A histidine sits on a strand in the midst of this site, with valines, leucines and alanines nearby and a glutamate-bearing loop to one side. It belongs to the target, a RimJ/RimL family protein N-acetyltransferase from Micromonosporaceae.

Target sequence: MFPVRLVGRRVTLREVTTADAEAVGRVLGHPLVAERFPCEETPLRVPVGEPRAAYHLVVEKDAEVVGGGALRITSTTHGRGEICYVLHPDWWGQGLATETARLLVDLGLRDLGLHRIEATVDDDNGGAQRVCEKIGMRYEGRTRGYLQVGGVWRDSVRFATLAGDGG

The starting design, a helical minibinder of 77 residues: SREAEIVAGLREESFSFLLKLGDQIILDLIAEAPGLSPREMARSSRRVRRALARVRMSPRARERLERLVRFAEERAR

A model of the two together, with the target as the first chain:
């Protein structure tokens, strides 16, 4: 599915272009973001002749790029996806992450017909955990020693929502 | 094809889930490069390199991304 444009009340998620390079660099290069989201080396994979498996979008507020959001299809056979997002710290605490996450879940469940959407968040990131709760995702457990950040193993927690979760 | 050429220049490596926006910016640059003049390409590649310089990454990852930007530059008209 391309191009993707997800319009919320305060944010719009859209396809990234080279014109976004400076704004994306400001978000990912911010010390508070880099500290919480270490970059691991994994190869760039271009799916030749395959359906689109990843949606890496920029988050706009009032025509300004304030972050990024992603949906990755983790199993086409079993209809599973995983969401992630990051906002520039100047925009934290304003409900924009909640709206971003909701739009990504809706992309997976409603537009792509997936069955299950997951989020894995740092155990000590209460803000991200509250976002998952606000959009109706259910807590499913703690994943011990999931990531290494700055030489320290960190636990993560998993949330998920299913297509049938009507609440 | 264009997708096959991109894959032929890459190994089975990728960035962390959160750094994938940078990957998409470079893939977009590669895709648009054939339609750019040398001046337009130089401007776009400088912008991308400046953004990459702000992002924390390993020297190996940085070298690989630089090779992709050079690949895009070679595709420009």
């Amino acid at each position: 599915m391309f191009p993707v444009r997800l319009v919320g009340r305060r944010v719009t998620l859209r396809e990234v272009t080279t014109a976004d390079a400076e704004a994306v660099g400001r978000v990912l290069g911010h010390p508070l973001v880099a500290e919480r989201f270490p970059c691991e080396e994994t190869p760039l994979r271009v799916p030749v002749g395959e359906p689109r498996a990843a949606y890496h979008l920029v988050v706009e507020k009032d025509a300004e790029v304030v972050g990024g959001g992603a949906l990755r299809i983790t199993s086409t056979t079993h209809g599973r996806g995983e969401i992630c997002y990051v906002l520039h710290p100047d925009w934290w605490g304003q409900g924009l992450a909640t709206e971003t996450a909701r739009l990504l879940v809706d992309l997976g469940l409603r537009d792509l017909g997936l069955h299950r959407i997951e989020a894995t968040v740092d155990d000590d990131n209460g803000g991200a955990q509250r976002v998952c709760e606000k959009i109706g995702m259910r807590y499913e457990g703690r994943t011990r020693g999931y990531l290494q950040v700055g030489g320290v193993w960190r636990d993560s927690v998993r949330f998920a929502t299913l297509a049938g979760d009507g609440g | 094809s264009r997708e096959a050429e991109i894959v032929a220049g890459l190994r089975e490596e990728s960035f962390s889930f959160l750094l994938k926006l940078g990957d998409q910016i470079i893939l977009d640059l590669i895709a648009e490069a054939p339609g750019l003049s040398p001046r337009e390409m130089a401007r776009s590649s400088r912008r991308v390199r400046r953004a990459l310089a702000r992002v924390r990454m390993s020297p190996r990852a940085r070298e690989r991304l630089e090779r992709l930007v050079r690949f895009a530059e070679e595709r420009a008209r």

All structures and binding outcomes here come from computational prediction, and none has been measured.

The histidine is the target's H56. The binder meets the site mainly through its second helix, with further contacts from the third and fourth. The starting design serves as the first lead.

## Design 1: R50M

The swap R50M, in the third helix, is predicted to be tolerated, with binding about unchanged. The arginine only grazes the target's E22, and methionine finds no lasting partner, so there seems to be little to lose. The starting design remains the current lead.

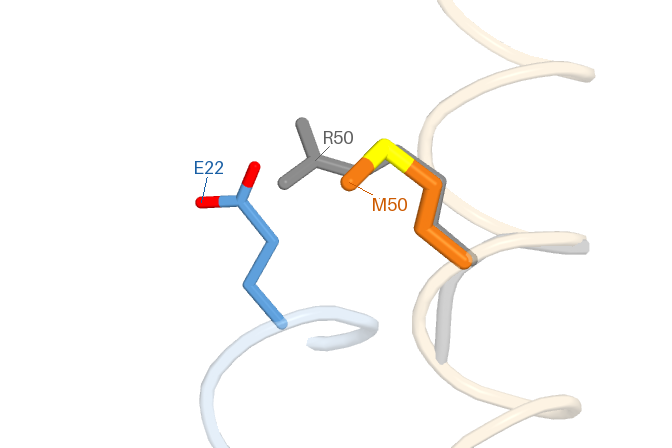
R50M beside the target's E22, with the old side chain gray, the new one orange and target residues blue. Here and below, any dashes link polar atoms that lie close in one sampled model; the text follows the consensus of the predictions, so the two can differ.

## Design 2: I25E

With I25E in the second helix, predicted binding is weaker. The isoleucine rests against the target's V16, A21 and V24, whereas the glutamate variant cannot be placed reliably. Burying a charge on this nonpolar patch is the likely cost.

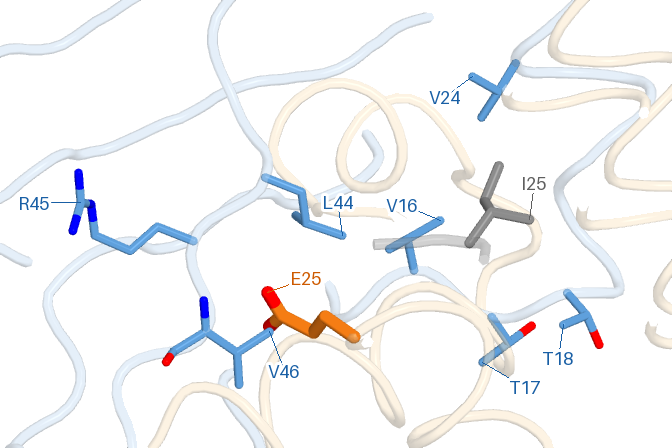
I25E overlaid on the lead's pose, near the target's V16, T18, V24 and L44.

## Design 3: E3K, I25M

Pairing E3K with I25M gives a poorer predicted binder, whose position on the target is uncertain. The binder's E3, in the first helix, has no stable contact, so suspicion falls on I25M. Methionine is nonpolar but longer and more flexible than isoleucine, and may fit the patch less snugly.

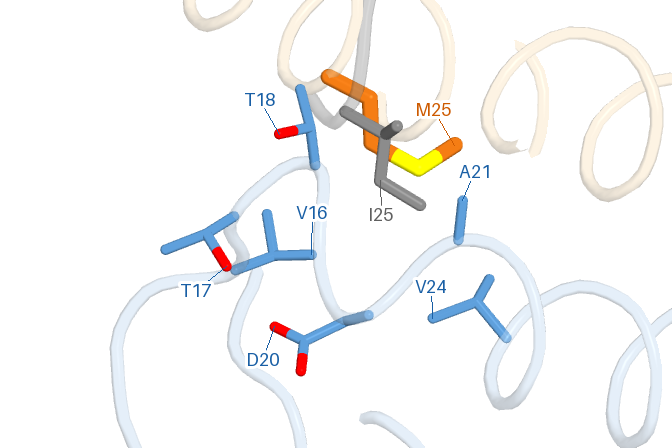
I25M overlaid on the lead's pose, among the target's V16, A21 and V24.

## Design 4: E13L, S14L, S16Y

Three swaps around the start of the second helix, E13L, S14L and S16Y, lower predicted affinity. Of the original residues only S16 holds a contact, with the target's C39, and the variant has no dependable pose. Tyrosine may crowd that loop, but its effect cannot be separated from that of the leucines.

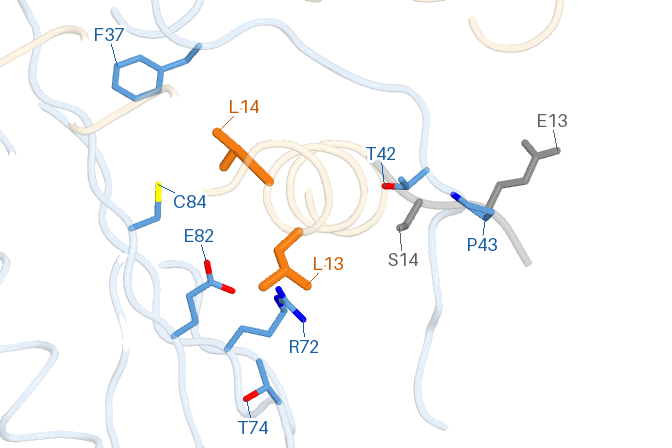
E13L and S14L overlaid on the lead's pose, with the target's F37, P43, R72 and C84.

## Design 5: K20R, I25Y

Together, K20R and I25Y are predicted to be damaging. In the current lead, K20 lies against the target's H56 and I25 covers the valine and alanine patch. No convincing complex emerges with the larger side chains, perhaps because they keep the second helix from seating.

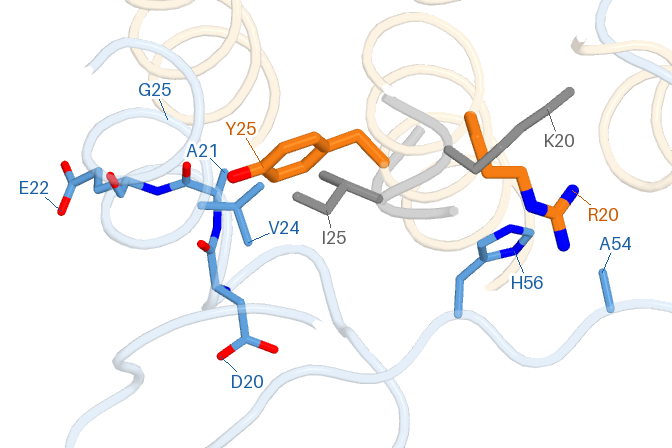
K20R and I25Y overlaid on the lead's pose, near the target's A21, V24 and H56.

## Design 6: L10K, S14E, L21Q

With L10K, S14E and L21Q, predicted binding is weaker and the pose is unresolved. The binder's L10 and S14 have no regular partners, but its L21, in the second helix, nestles against the target's V24, H56 and L57. A polar amide in that largely nonpolar spot is the most plausible cause.

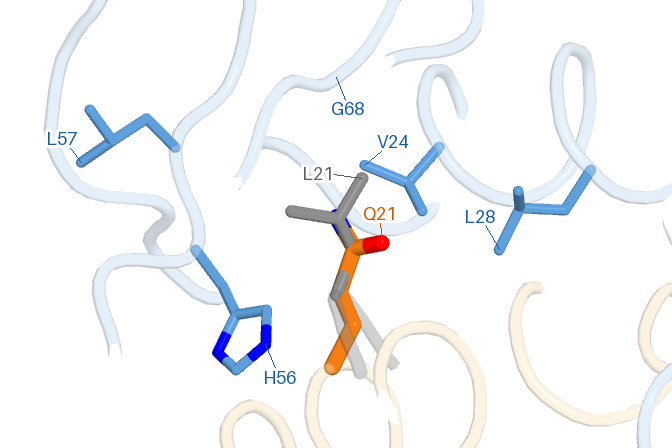
L21Q overlaid on the lead's pose, facing the target's V24, H56 and L57.

## Design 7: L19F, G22L

The second-helix swaps L19F and G22L make a far better predicted binder. Where leucine 19 reaches only the target's C39, phenylalanine spreads along C39, E40 and E41. Glycine 22 has no lasting contact, while its leucine replacement meets the target's L28.

The pose shifts, bringing the binder's F15 onto the target's P38, its M57 onto C39 and its R64 into a salt bridge with E41. The binder's L27 leaves the target's L44. Added nonpolar burial probably explains the gain, though neither swap is tested alone. Both carry forward in the current lead.

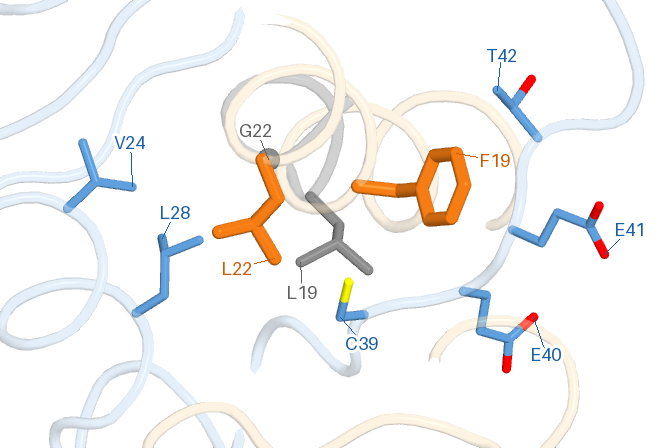
L19F and G22L with the target's L28, C39, E40 and E41.

## Design 8: K20G

On its own, K20G raises predicted affinity. Lysine leans on the target's H56, while glycine only brushes H56 and T42. The binder shifts again: its F17 gains the target's I83, and its F15 trades the target's P38 for Y146 and L147. The binder's R11 loses the target's L147, and the R64 salt bridge goes too.

Glycine usually costs helix stability, so the gain suggests that the long, charged lysine hinders seating here. K20G joins the current lead.

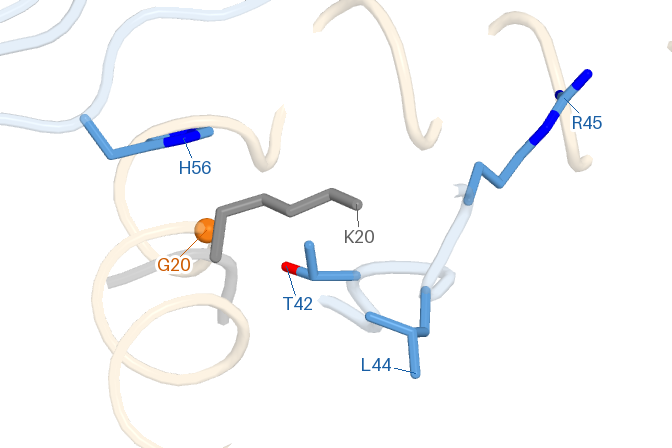
K20G near the target's T42, L44, R45 and H56.

## Design 9: F19R, D28A, R47Y

Combining F19R, D28A and R47Y is predicted to be damaging. Arginine 19 lies against the target's E41, giving up the ring's contacts with C39 and E40. Alanine 28 loses the aspartate's packing on the target's T17 and its hydrogen bonds to the backbone and side chain of T18. Tyrosine 47 only skims the target's A21 and E22, where arginine rested on E22. In the shifted pose the binder's E32 hydrogen-bonds to the target's T18, apparently without making up for these losses.

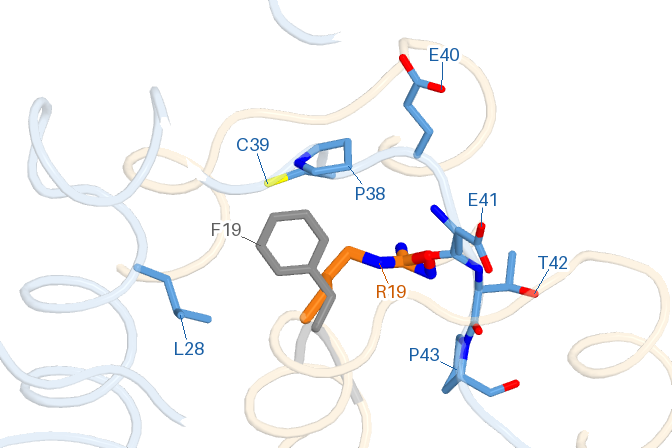
F19R beside the target's C39, E40 and E41.

## Design 10: L10I, L21R, R54G

Predicted binding is far weaker with L10I, L21R and R54G, and no trustworthy pose remains. In the current lead, L10 has no fixed partner, L21 contacts the target's V16, V24, H56 and L57, and R54 lies across the target's G25 and R26. A buried charge at binder position 21 would fit the earlier glutamine result, although removing the third-helix arginine may contribute.

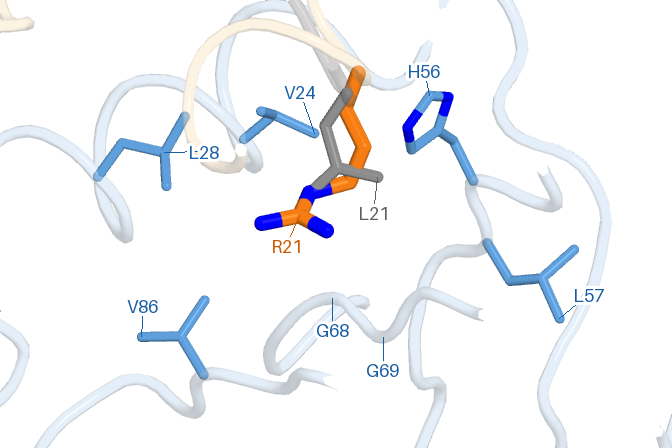
L21R among the target's V24, L28, H56 and L57.

## Design 11: D23A

The single swap D23A yields a far poorer predicted binder. This second-helix aspartate rests on the target's L44. Alanine keeps no contact, and the binder adopts a different pose. The lost contact alone does not explain so large an effect.

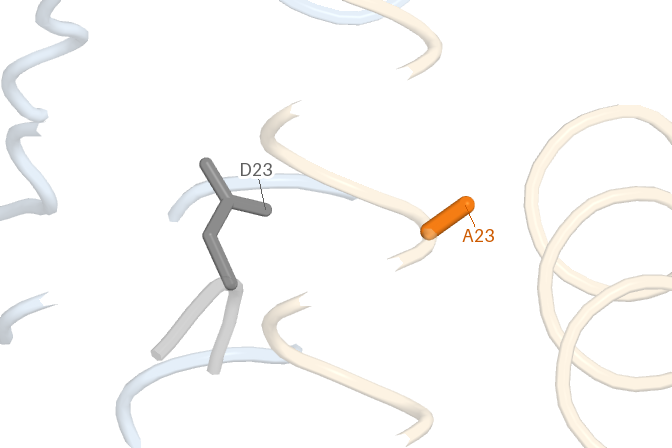
D23A with the old binder overlaid on the new pose and no target residue near enough to draw.

## Design 12: I25A, R54G, R56E

With I25A, R54G and R56E, predicted affinity is lower. Alanine 25 retains the backbone hydrogen bond to the target's T18 and the contact with A21, but falls short of V16 and V24. Glycine 54 loses the firm contact with the target's G25 and R26, and glutamate 56 drops a faint one with the target's A34 and C39. The pose shifts and some contacts form elsewhere, but the shortened side chains probably leave the interface underfilled.

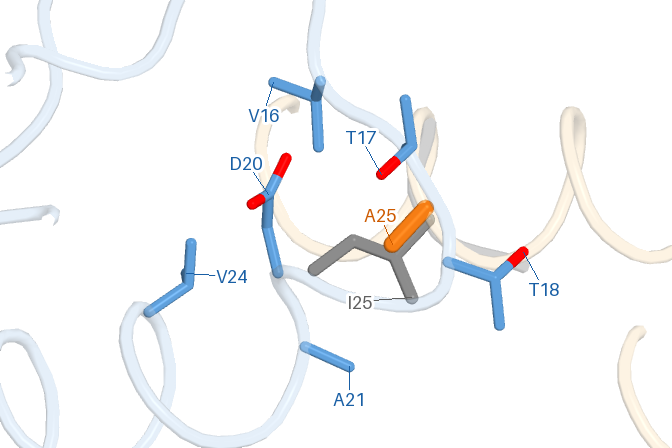
I25A with the target's V16, T18, A21 and V24.

## Design 13: S16F, L27P, R56Y

The trio S16F, L27P and R56Y is predicted to be severely damaging. Where serine barely reaches the target's T42, phenylalanine 16 covers its A70, R72, E82 and C84. Tyrosine 56 gains a backbone hydrogen bond with the target's C39, and proline 27 still meets the target's L44. However, the pose shifts, and the binder's F17 loses its backbone hydrogen bond to the target's H56. Proline may distort the second helix, or the new ring may displace F17.

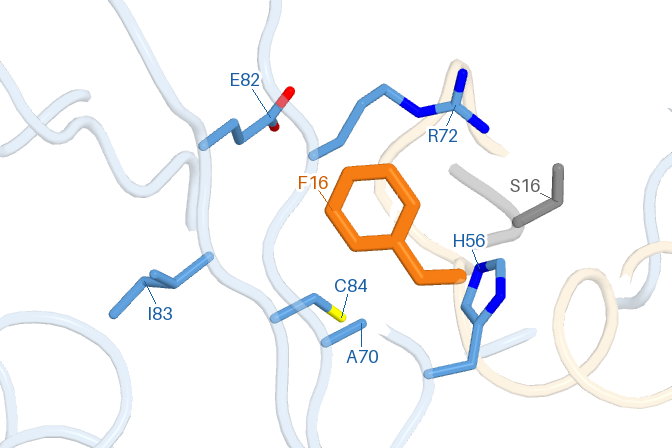
S16F by the target's A70, R72, E82 and C84, with the old binder overlaid on the new pose.

## Design 14: L18R, R47A

Swapping in L18R and R47A makes predicted binding much weaker. The binder's L18 is enclosed by the target's F37, G69, C84, Y85 and V86. Arginine instead forms a salt bridge with the target's E82 in a different pose, where binder position 47 also loses the target's E22. The ion pair seems a poor trade for a buried leucine.

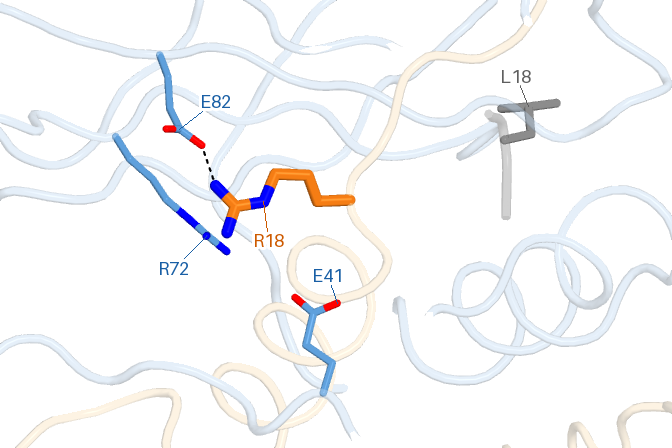
L18R near the target's E41, R72 and E82, with the old binder overlaid on the new pose.

## Design 15: E12R, R56V

The loop swaps E12R and R56V leave predicted affinity essentially level. Arginine 12 removes a like-charge pairing with the target's E41 and just reaches P43, while valine 56 keeps a glancing contact with the target's C39. Both positions appear peripheral, and neither swap is kept.

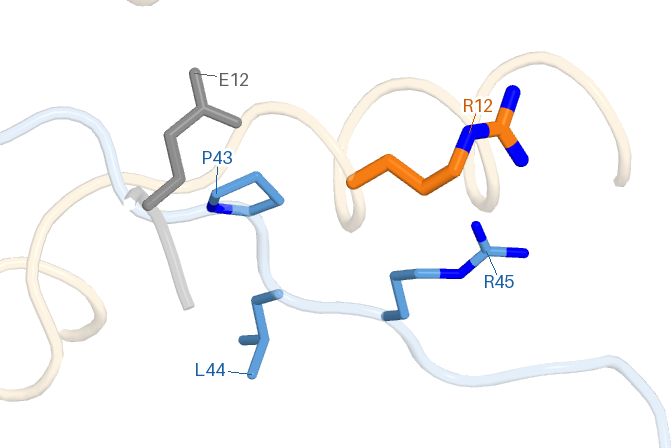
E12R beside the target's P43, L44 and R45, with the old binder overlaid on the new pose.

## Design 16: F15H, E32R, R47A

The set F15H, E32R and R47A is predicted to be advantageous. Histidine 15 gives up the phenylalanine's contacts with the target's Y146 and L147, binder position 32 has no stable partner either way, and alanine 47 still rests on the target's E22. Elsewhere, the binder's F19 gains the target's F37. These contacts do not clearly explain the improvement, but the presence of R47A here points to L18R as the main problem in design 14. All three swaps carry forward.

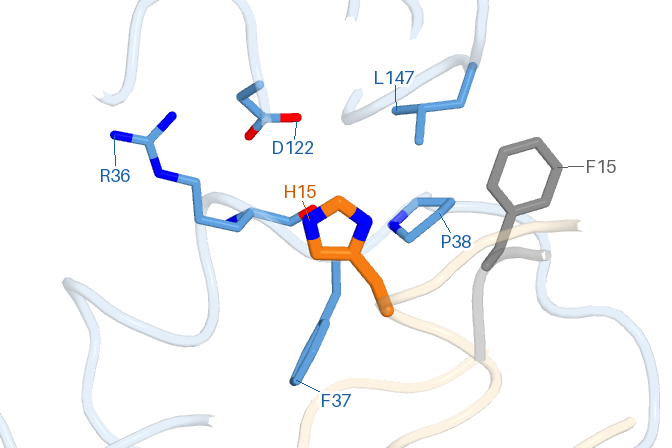
F15H near the target's F37, P38 and L147, with the old binder overlaid on the new pose.

## The resulting binder

Design 16 is the best overall and a far better predicted binder than the start, with a confidently modelled interface. It carries F15H, L19F, K20G, G22L, E32R and R47A.

Final sequence: SREAEIVAGLREESHSFLFGLLDQIILDLIARAPGLSPREMARSSRAVRRALARVRMSPRARERLERLVRFAEERAR

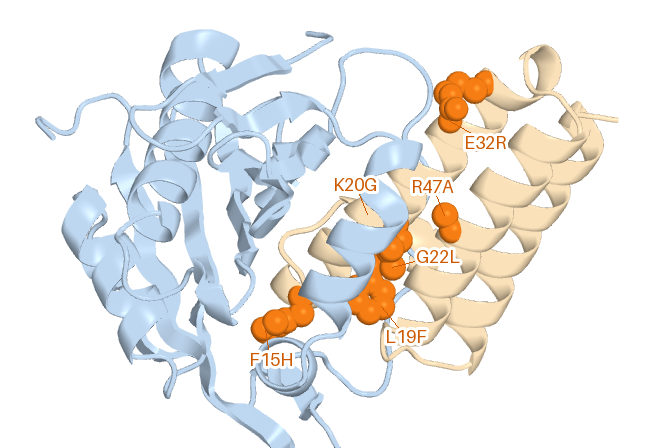
The final complex, with the target pale blue, the binder pale orange and side chains that differ from the start as orange spheres.

The predictions favor a binder whose second helix presents a broad nonpolar face. Its F17 lies on the target's A70, L71, R72 and C84, its L18 on C84, Y85 and V86, its L21 on V16, V24 and H56, and its I25 on V16, A21 and V24. Phenylalanine at binder position 19 and leucine at 22 are favored as a pair, and glycine is preferred to lysine at 20. Among polar residues, the binder's D28 hydrogen-bonds to the target's T18, and its D23 is worth keeping although the reason is unclear. The third helix adds support, with R54 lying across the target's G25 and R26.

The predictions disfavor charged or polar side chains at binder positions 18, 21 and 25, and every tested replacement for I25. Bulky rings at 16 and proline within the second helix also look best avoided, although most of these warnings rest on combined swaps.